Target, bacterial thioredoxin: MASPNVIEFSETNFSQEVASGTLVVADFWAPWCGPCRQLSPVIDKIADQYAGKVKVGKVNVDENMELATKYDVATIPRIMLFKGNDQPIFLHVGTIDPTSLTKVIDQNI

Starting nanobody, numbered sequentially along the chain: QLQLVESGGGLVQAGGSMRLSCAASRNIYTHTTGWHRQAPGKQRELVAKIDKDGPDRADSVKGRFTISRDNTKNTVYLQMNSLKVEDTAVYYCAAWFREDSRFYWGQGTQVTVSS

Predicted complex (target, then binder):
């Protein structure tokens, strides 16, 4: 079950969310992507851990082709962090464990 | 690996019609496939896509462009009607390829609309 703390990012809300000043963790994924589904529990855990402190969400690349193109997302899964503008401050290609992701998040709060 | 090859571009008079084709080297029926365009000095923009929920088009071309596909030929089409000079651009086919979770672009085809 997906965590209620995981934001569904889309072309309609992404610009506002990344510009808000709160750290944003964005997971670019698709339902047909096996490694993306394996990463989902990690994203759920992080979203719960940082509820109210960090905005954690997912971008479905099938539904948001323009966002995926804007950020040059050529493979998935892909994690990007944003703080205050639409240029990412961190990029990770592939899956990542919760400890490694937490470390990066804590360094950028 | 996936190759996408666009064809059908060229010179057309304003008000005219043109159909672009995007031939894929593999079956891409089940994933998002779309057409983008890039006019001189502008960012590349999505003009039409087709996914599991059907076709969708950008507001600027709504009512004039229709995306469709023929899965027996691994080909996606963009039918462009009522062409305007501002539709002049390089048109690119693009698709997600499920087998390697990678997004692919074609090389583009030039469409030039003259007044």
């Amino acid at each position: 079950m997906a965590s209620p703390n995981v934001i569904e990012f889309s072309e309609t809300n992404f610009s506002q969310e990344v510009a808000s000043g709160t750290l944003v963790v964005a997971d670019f994924w698709a339902p047909w992507c096996g490694p993306c589904r394996q990463l989902s529990p990690v994203i759920d855990k992080i979203a719960d851990q940082y509820a109210g402190k960090v905005k954690v969400g997912k971008v479905n690349v099938d539904e948001n082709m323009e966002l995926a193109t804007k950020y040059d997302v050529a493979t998935i899964p892909r994690i990007m962090l944003f703080k205050g503008n639409d240029q990412p401050i961190f990029l990770h290609v592939g899956t990542i464990d919760p400890t490694s992701l937490t470390k990066v998040i804590d360094q950028n709060i | 690996q996936l190759q996408l090859v666009e064809s059908g571009g060229g010179l057309v008079q304003a008000g005219g019609s043109m159909r672009l084709s995007c031939a894929a080297s593999r079956n891409i029926y089940t994933h998002t496939t779309g057409w983008h365009r890039q006019a001189p000095g502008k960012q590349r923009e999505l003009v039409a896509k087709i996914d599991k929920d059907g076709p969708d088009r950008a507001d600027s071309v709504k009512g004039r462009f229709t995306i469709s596909r023929d899965n027996t030929k691994n080909t996606v089409y963009l039918q462009m009607n009522s062409l305007k000079v501002e539709d002049t651009a390089v048109y690119y086919c693009a698709a997600w390829f499920r087998e390697d979770s990678r997004f692919y672009w074609g090389q583009g085809t030039q469409v030039t609309v003259s007044s």

Every structure and outcome described here was computed, and none was measured.

## Design 1: S101T

S101T, in CDR3 of the starting nanobody, was predicted to weaken binding greatly. The backbone of Ser101 had been hydrogen-bonded to that of target Ile76, but with threonine no reliable binding pose emerged. Threonine branches right beside the main chain, which may have hindered that pairing.

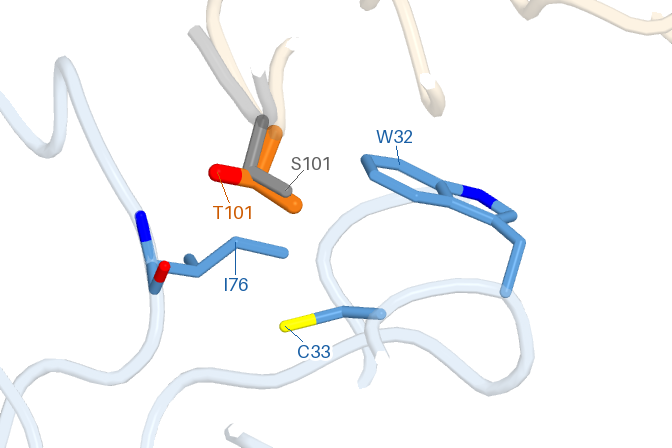
S101T laid onto the parent's pose, with the old side chain in gray, the new one in orange, and target Trp32, Cys33 and Ile76 in blue. Here and below, any dashes link polar atoms that lie close in one sampled model; the text follows the consensus of the predictions, so the two can differ.

## Design 2: H31V and R98F

With H31V in CDR1 and R98F in CDR3, predicted affinity was much lower. Both original residues had rested against target Trp32, and the new design could not be placed with confidence. Greater hydrophobicity was apparently not enough to suit that tryptophan, though either replacement could have been responsible.

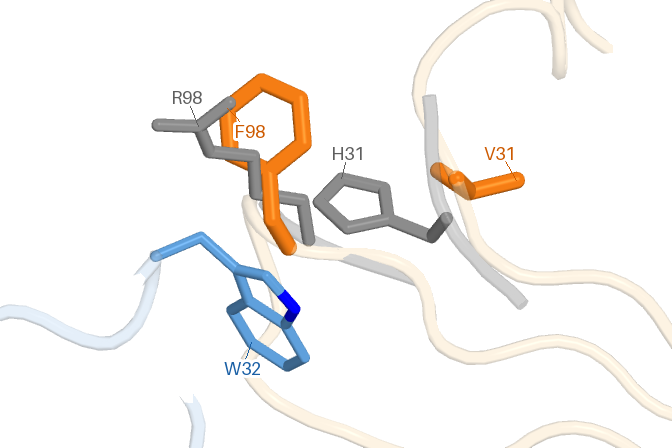
H31V and R98F beside target Trp32.

## Design 3: W96V

The CDR3 replacement W96V was strongly disfavored by the calculation. Binder Trp96 had spanned target Trp32, Val61 and the loop from Val73 to Ile76. Valine was probably too small to cover this largely nonpolar patch, and no dependable complex was found.

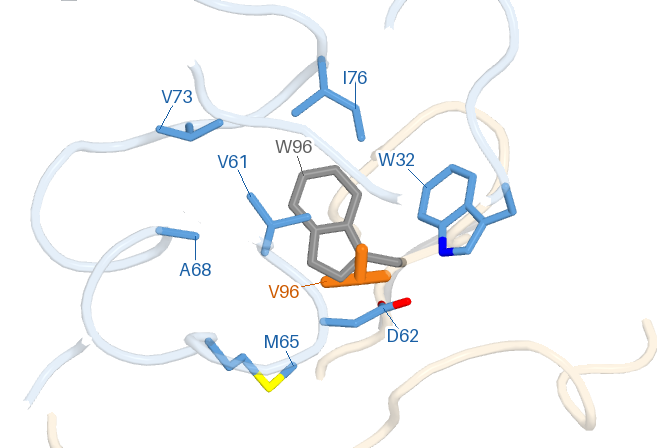
W96V laid onto the parent's pose, among target residues including Trp32, Val61, Val73 and Ile76.

## Design 4: F103W

A design carrying F103W in CDR3 was predicted to bind far more weakly. Phe103 had lain against target Met65 and Ala74, forming a backbone hydrogen bond with the latter. With tryptophan the pose became uncertain, perhaps because the larger ring could not fit while the backbones stayed paired.

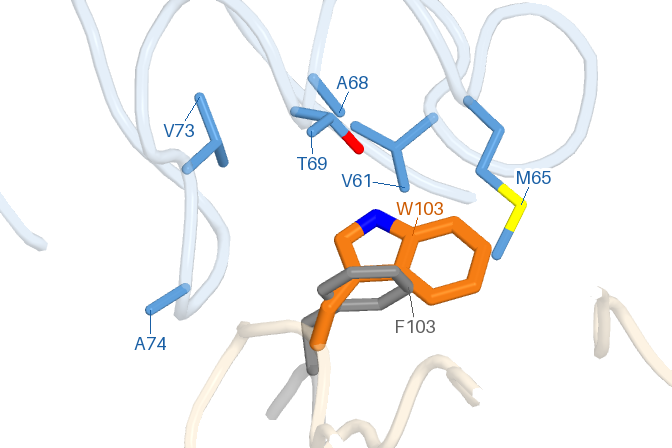
F103W overlaid on the parent's pose near target Met65, Ala68, Thr69 and Ala74.

## Design 5: D51L

D51L, in CDR2, was predicted to strengthen binding, and this design became the parent. Aspartate and leucine alike only grazed target Asp62, and binder Thr32 lost its hydrogen bond to that residue's backbone. The gain probably came from removing a negative charge near the target's carboxylate, since no new contact accounted for it.

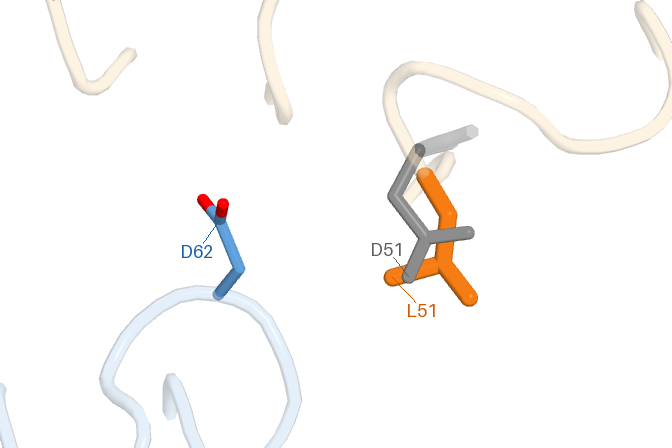
D51L next to target Asp62.

## Design 6: T32N

Predicted affinity was far lower than the new parent's after T32N in CDR1. Binder Thr32 had formed a hydrogen bond with target Asp62 and touched Met65, whereas asparagine gave no trustworthy pose. Asparagine can also donate hydrogen bonds, so threonine's particular reach and shape seemed to matter.

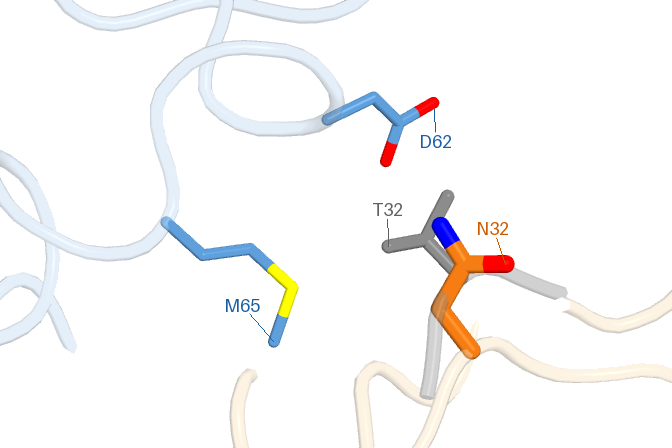
T32N with target Asp62 and Met65.

## Design 7: F103W

The CDR3 replacement F103W, now made alongside Leu51, was predicted to weaken binding sharply. Phe103 had the same contacts with target Met65 and Ala74 as before, and tryptophan again left the complex unresolved. The change in CDR2 had apparently done nothing to accommodate a larger ring here.

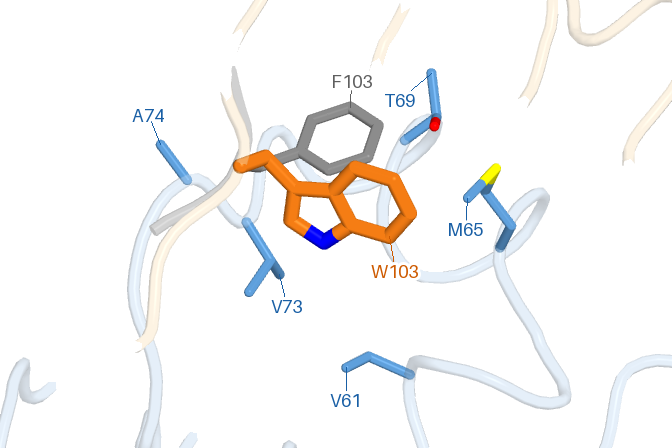
F103W laid onto the parent's pose beside target Val61, Met65, Thr69, Val73 and Ala74.

## Design 8: L51Y and F97V

The calculation strongly disfavored L51Y in CDR2 combined with F97V in CDR3. Leu51 had only brushed target Asp62, and Phe97 had only brushed target Trp32, yet the design had no reliable pose. Such marginal contacts did not explain the loss or reveal which replacement caused it.

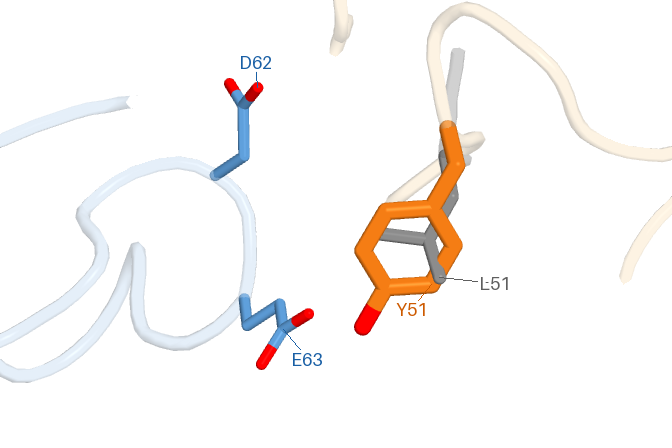
L51Y near target Asp62 and Glu63.

## Design 9: K52G

With K52G in CDR2, the nanobody was predicted to bind more tightly, and the replacement was carried forward with D51L. Lys52 had leaned on target Trp32, while glycine made no lasting contact. However, neighboring Leu51 now settled against target Asp62. Removing the long side chain, or freeing the backbone, may have let the loop sit better.

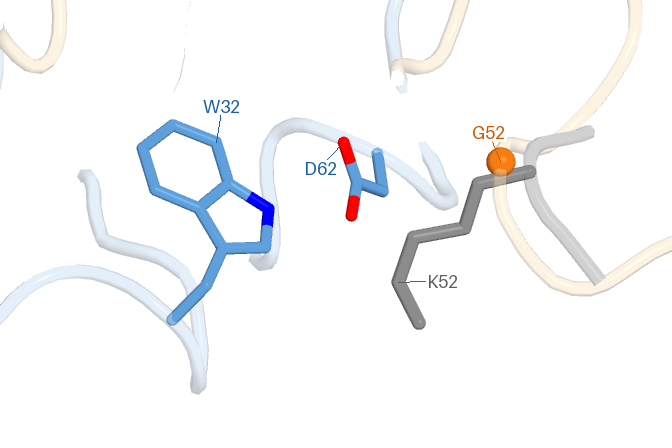
K52G with target Trp32 and Asp62.

## Design 10: G54R

G54R, also in CDR2, lowered predicted affinity and was not kept. Gly54 had made no consistent contact, and arginine formed a salt bridge with target Glu63, so the contacts alone did not explain the result. Salt bridges exposed to water often yield little, and this one may not have repaid the loss of glycine's backbone freedom.

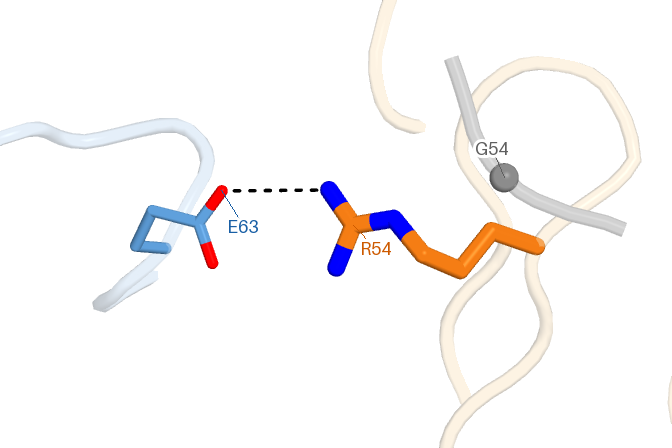
G54R beside target Glu63.

## Design 11: F97E and R98T

Together, the CDR3 replacements F97E and R98T were predicted to weaken binding greatly. Arg98 had lain against target Trp32, with Phe97 at the edge of contact, and no convincing pose remained without them. The pair also made the loop more negative near an acidic stretch of the target, a possible penalty, but their separate effects were unknown.

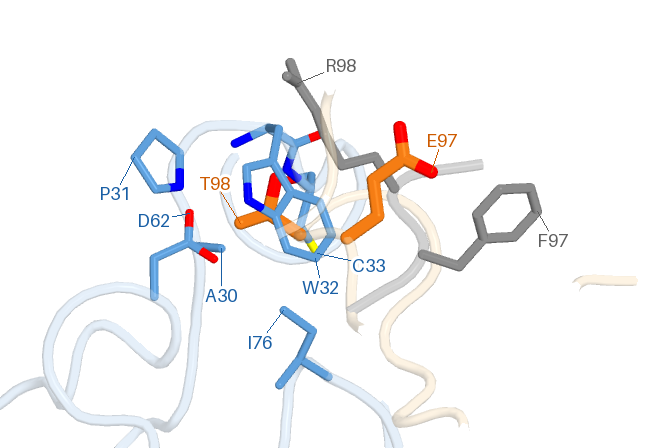
F97E and R98T overlaid on the parent's pose, with target residues including Trp32, Cys33, Asp62 and Ile76.

## Design 12: W96L and S101H

The design with W96L and S101H in CDR3 was predicted to bind more weakly than the parent. Leu96 still reached target Trp32 and Val61 but lost tryptophan's contacts from Val73 to Ile76. His101 kept the backbone hydrogen bond to target Ile76 and added packing against Trp32, Cys33, Pro35 and Ile76.

Elsewhere, binder Arg98 gained a salt bridge with target Asp62, and Phe103 reached target Val61 and Ala68. These additions probably could not make up for the missing tryptophan ring.

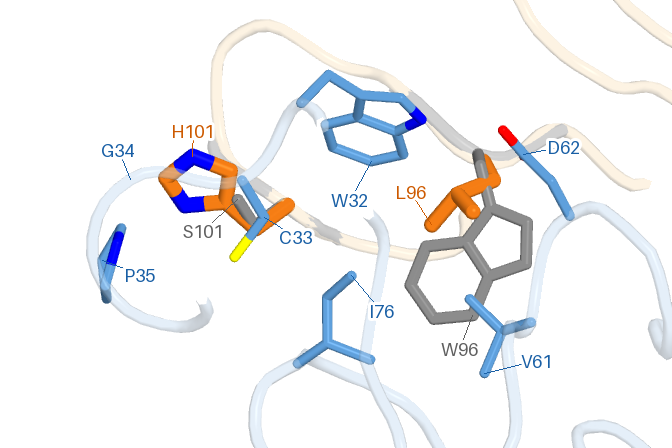
W96L and S101H among target Trp32, Cys33, Pro35, Val61 and Ile76.

## Design 13: F97V

On its own, F97V in CDR3 gave much lower predicted affinity. Phe97 had made only glancing contact with target Trp32, yet valine left the nanobody without a well-defined pose. The ring may instead have supported the shape of CDR3, helping to position adjacent Trp96. This replacement could therefore have been enough to cause the loss in design 8.

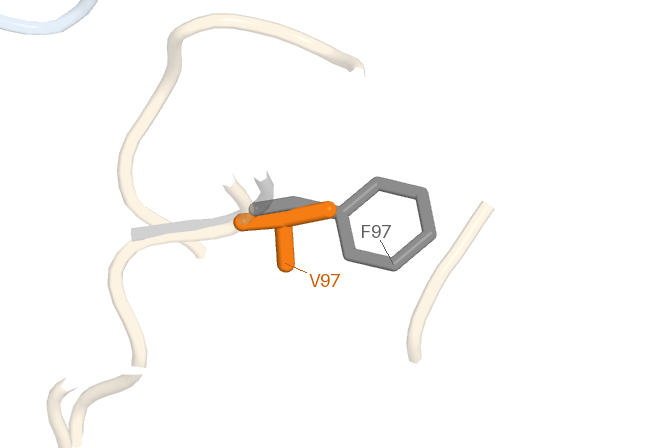
F97V, with no target residue close enough to be drawn.

## Design 14: L51N and F97R

L51N in CDR2 and F97R in CDR3 were heavily disfavored by the calculation. In the parent, Leu51 rested on target Asp62 and Phe97 skimmed target Trp32, but no reliable contacts could be assigned to their replacements. The result fitted a structural role for Phe97, although the more polar residue at 51 may have contributed.

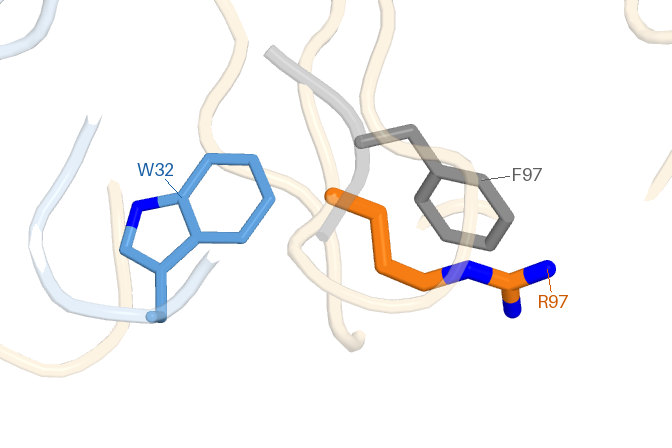
F97R near target Trp32.

## Design 15: Y29D and S101R

Predicted affinity was higher with Y29D in CDR1 and S101R in CDR3, and both joined Leu51 and Gly52 in the parent. Position 29 had no persistent target contact before or after. Arg101 kept serine's backbone pairing with target Ile76, added a hydrogen bond to that residue's backbone, and lay along target Trp32, Cys33 and Pro35.

Arginine's long stem can cover nonpolar surface without the branch that threonine carries next to the main chain. S101R was thus the likelier source of the gain, though it was not tested alone.

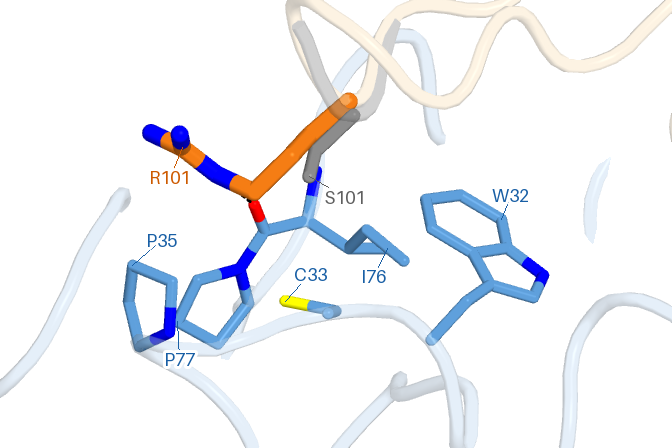
S101R with target Trp32, Cys33, Pro35, Ile76 and Pro77.

## Design 16: T32V

T32V in CDR1 was predicted to weaken binding substantially. Valine touched target Asp62 and Met65 but lacked threonine's hydrogen bond to Asp62, and binder Leu51 also lost its packing on that residue. Because valine is nearly the same shape as threonine, the comparison pointed to the hydroxyl as the important feature.

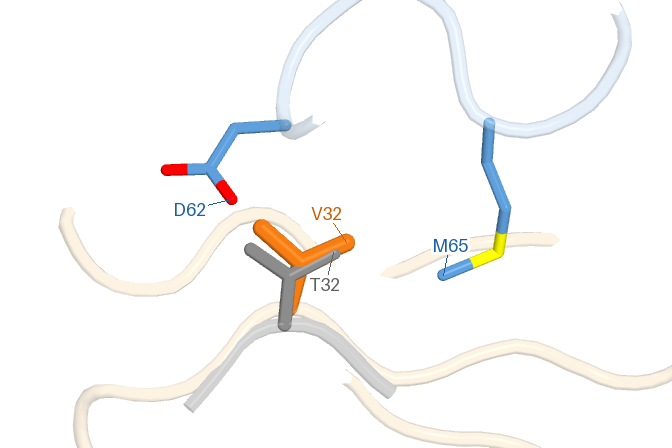
T32V beside target Asp62 and Met65.

## Design 17: W96E and R101M

With W96E and R101M in CDR3, the nanobody was predicted to bind far more weakly. Trp96 had covered the target's nonpolar patch, Arg101 had been hydrogen-bonded to target Ile76, and no credible pose was found without them. Placing a carboxylate against that patch was probably costly, though methionine's share could not be separated.

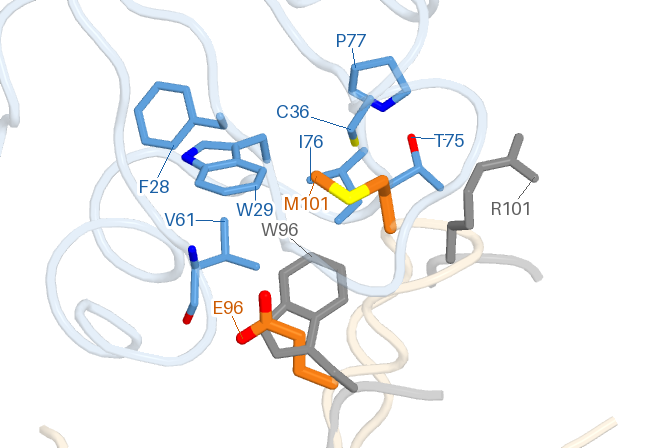
W96E and R101M laid onto the parent's pose, with target residues including Val61, Thr75, Ile76 and Pro77.

## Design 18: H31S and F97V

H31S in CDR1 together with F97V in CDR3 left predicted affinity much lower. His31 had no stable target contact in this parent and Phe97 scarcely reached target Trp32, yet the design could not be positioned reliably. F97V had already been damaging alone, so the result said little about serine at 31.

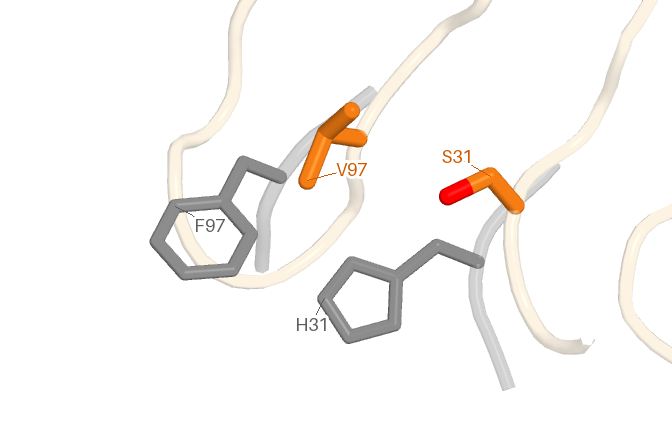
H31S and F97V, with no target residue near enough to be shown.

## Design 19: F103Q

The calculation strongly disfavored F103Q in CDR3. Glutamine preserved the backbone hydrogen bond with target Ala74 but lost the ring's packing against Met65 and Ala74. Backbone pairing alone appeared insufficient, and together with F103W this suggested a site suited to a nonpolar side chain of about phenylalanine's size.

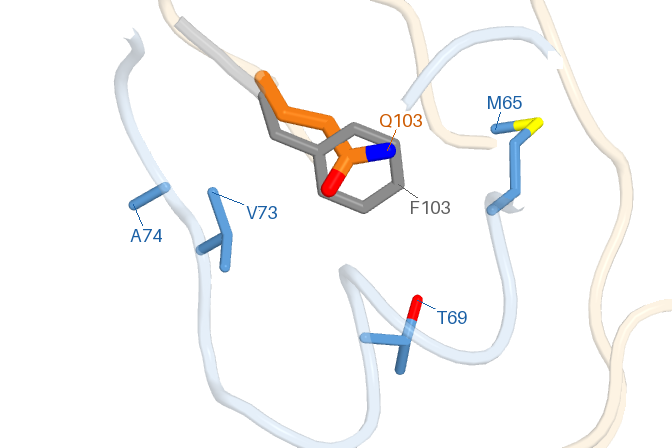
F103Q with target Met65, Thr69, Val73 and Ala74.

## The resulting nanobody

Design 15 was the best overall. It carried Y29D, D51L, K52G and S101R, and was predicted to bind far more tightly than the starting nanobody, with a confidently modelled interface.

Final sequence: QLQLVESGGGLVQAGGSMRLSCAASRNIDTHTTGWHRQAPGKQRELVAKILGDGPDRADSVKGRFTISRDNTKNTVYLQMNSLKVEDTAVYYCAAWFREDRRFYWGQGTQVTVSS

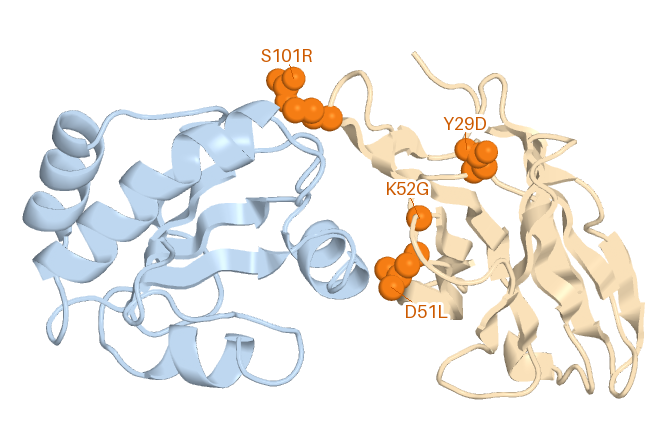
The whole final complex, with the target in pale blue, the binder in pale orange and the side chains that differ from the start as orange spheres.

## What the predictions favored

CDR3 carried much of the modelled interface. The predictions favored a broad aromatic side chain, tryptophan, at binder position 96 to cover target Trp32, Val61 and Val73 to Ile76, and phenylalanine at 103 against target Met65 and Ala74. Binder positions 101 and 103 paired their backbones with target Ile76 and Ala74. At 101, arginine, introduced together with Asp29, preserved that pairing and extended the contact to target Cys33 and Pro35.

Around target Asp62, the calculation preferred threonine's hydroxyl at binder position 32, uncharged leucine over aspartate at 51, and glycine over lysine at 52. Binder Lys49 formed hydrogen bonds to the backbone of target Asp62 and Glu63, while framework residues His36, Leu46 and Trp105 covered the target helix at Met65, Glu66 and Thr69. These supporting positions were never varied, so their preferences remained unknown.

The predictions argued against shrinking Trp96, making position 103 bulkier or polar, placing branched threonine at 101, and exchanging binder Thr32 for valine or asparagine. They did not reward the added salt bridge from position 54. They also favored keeping Phe97, since every design that replaced it had much lower predicted affinity, even though its ring hardly met the target.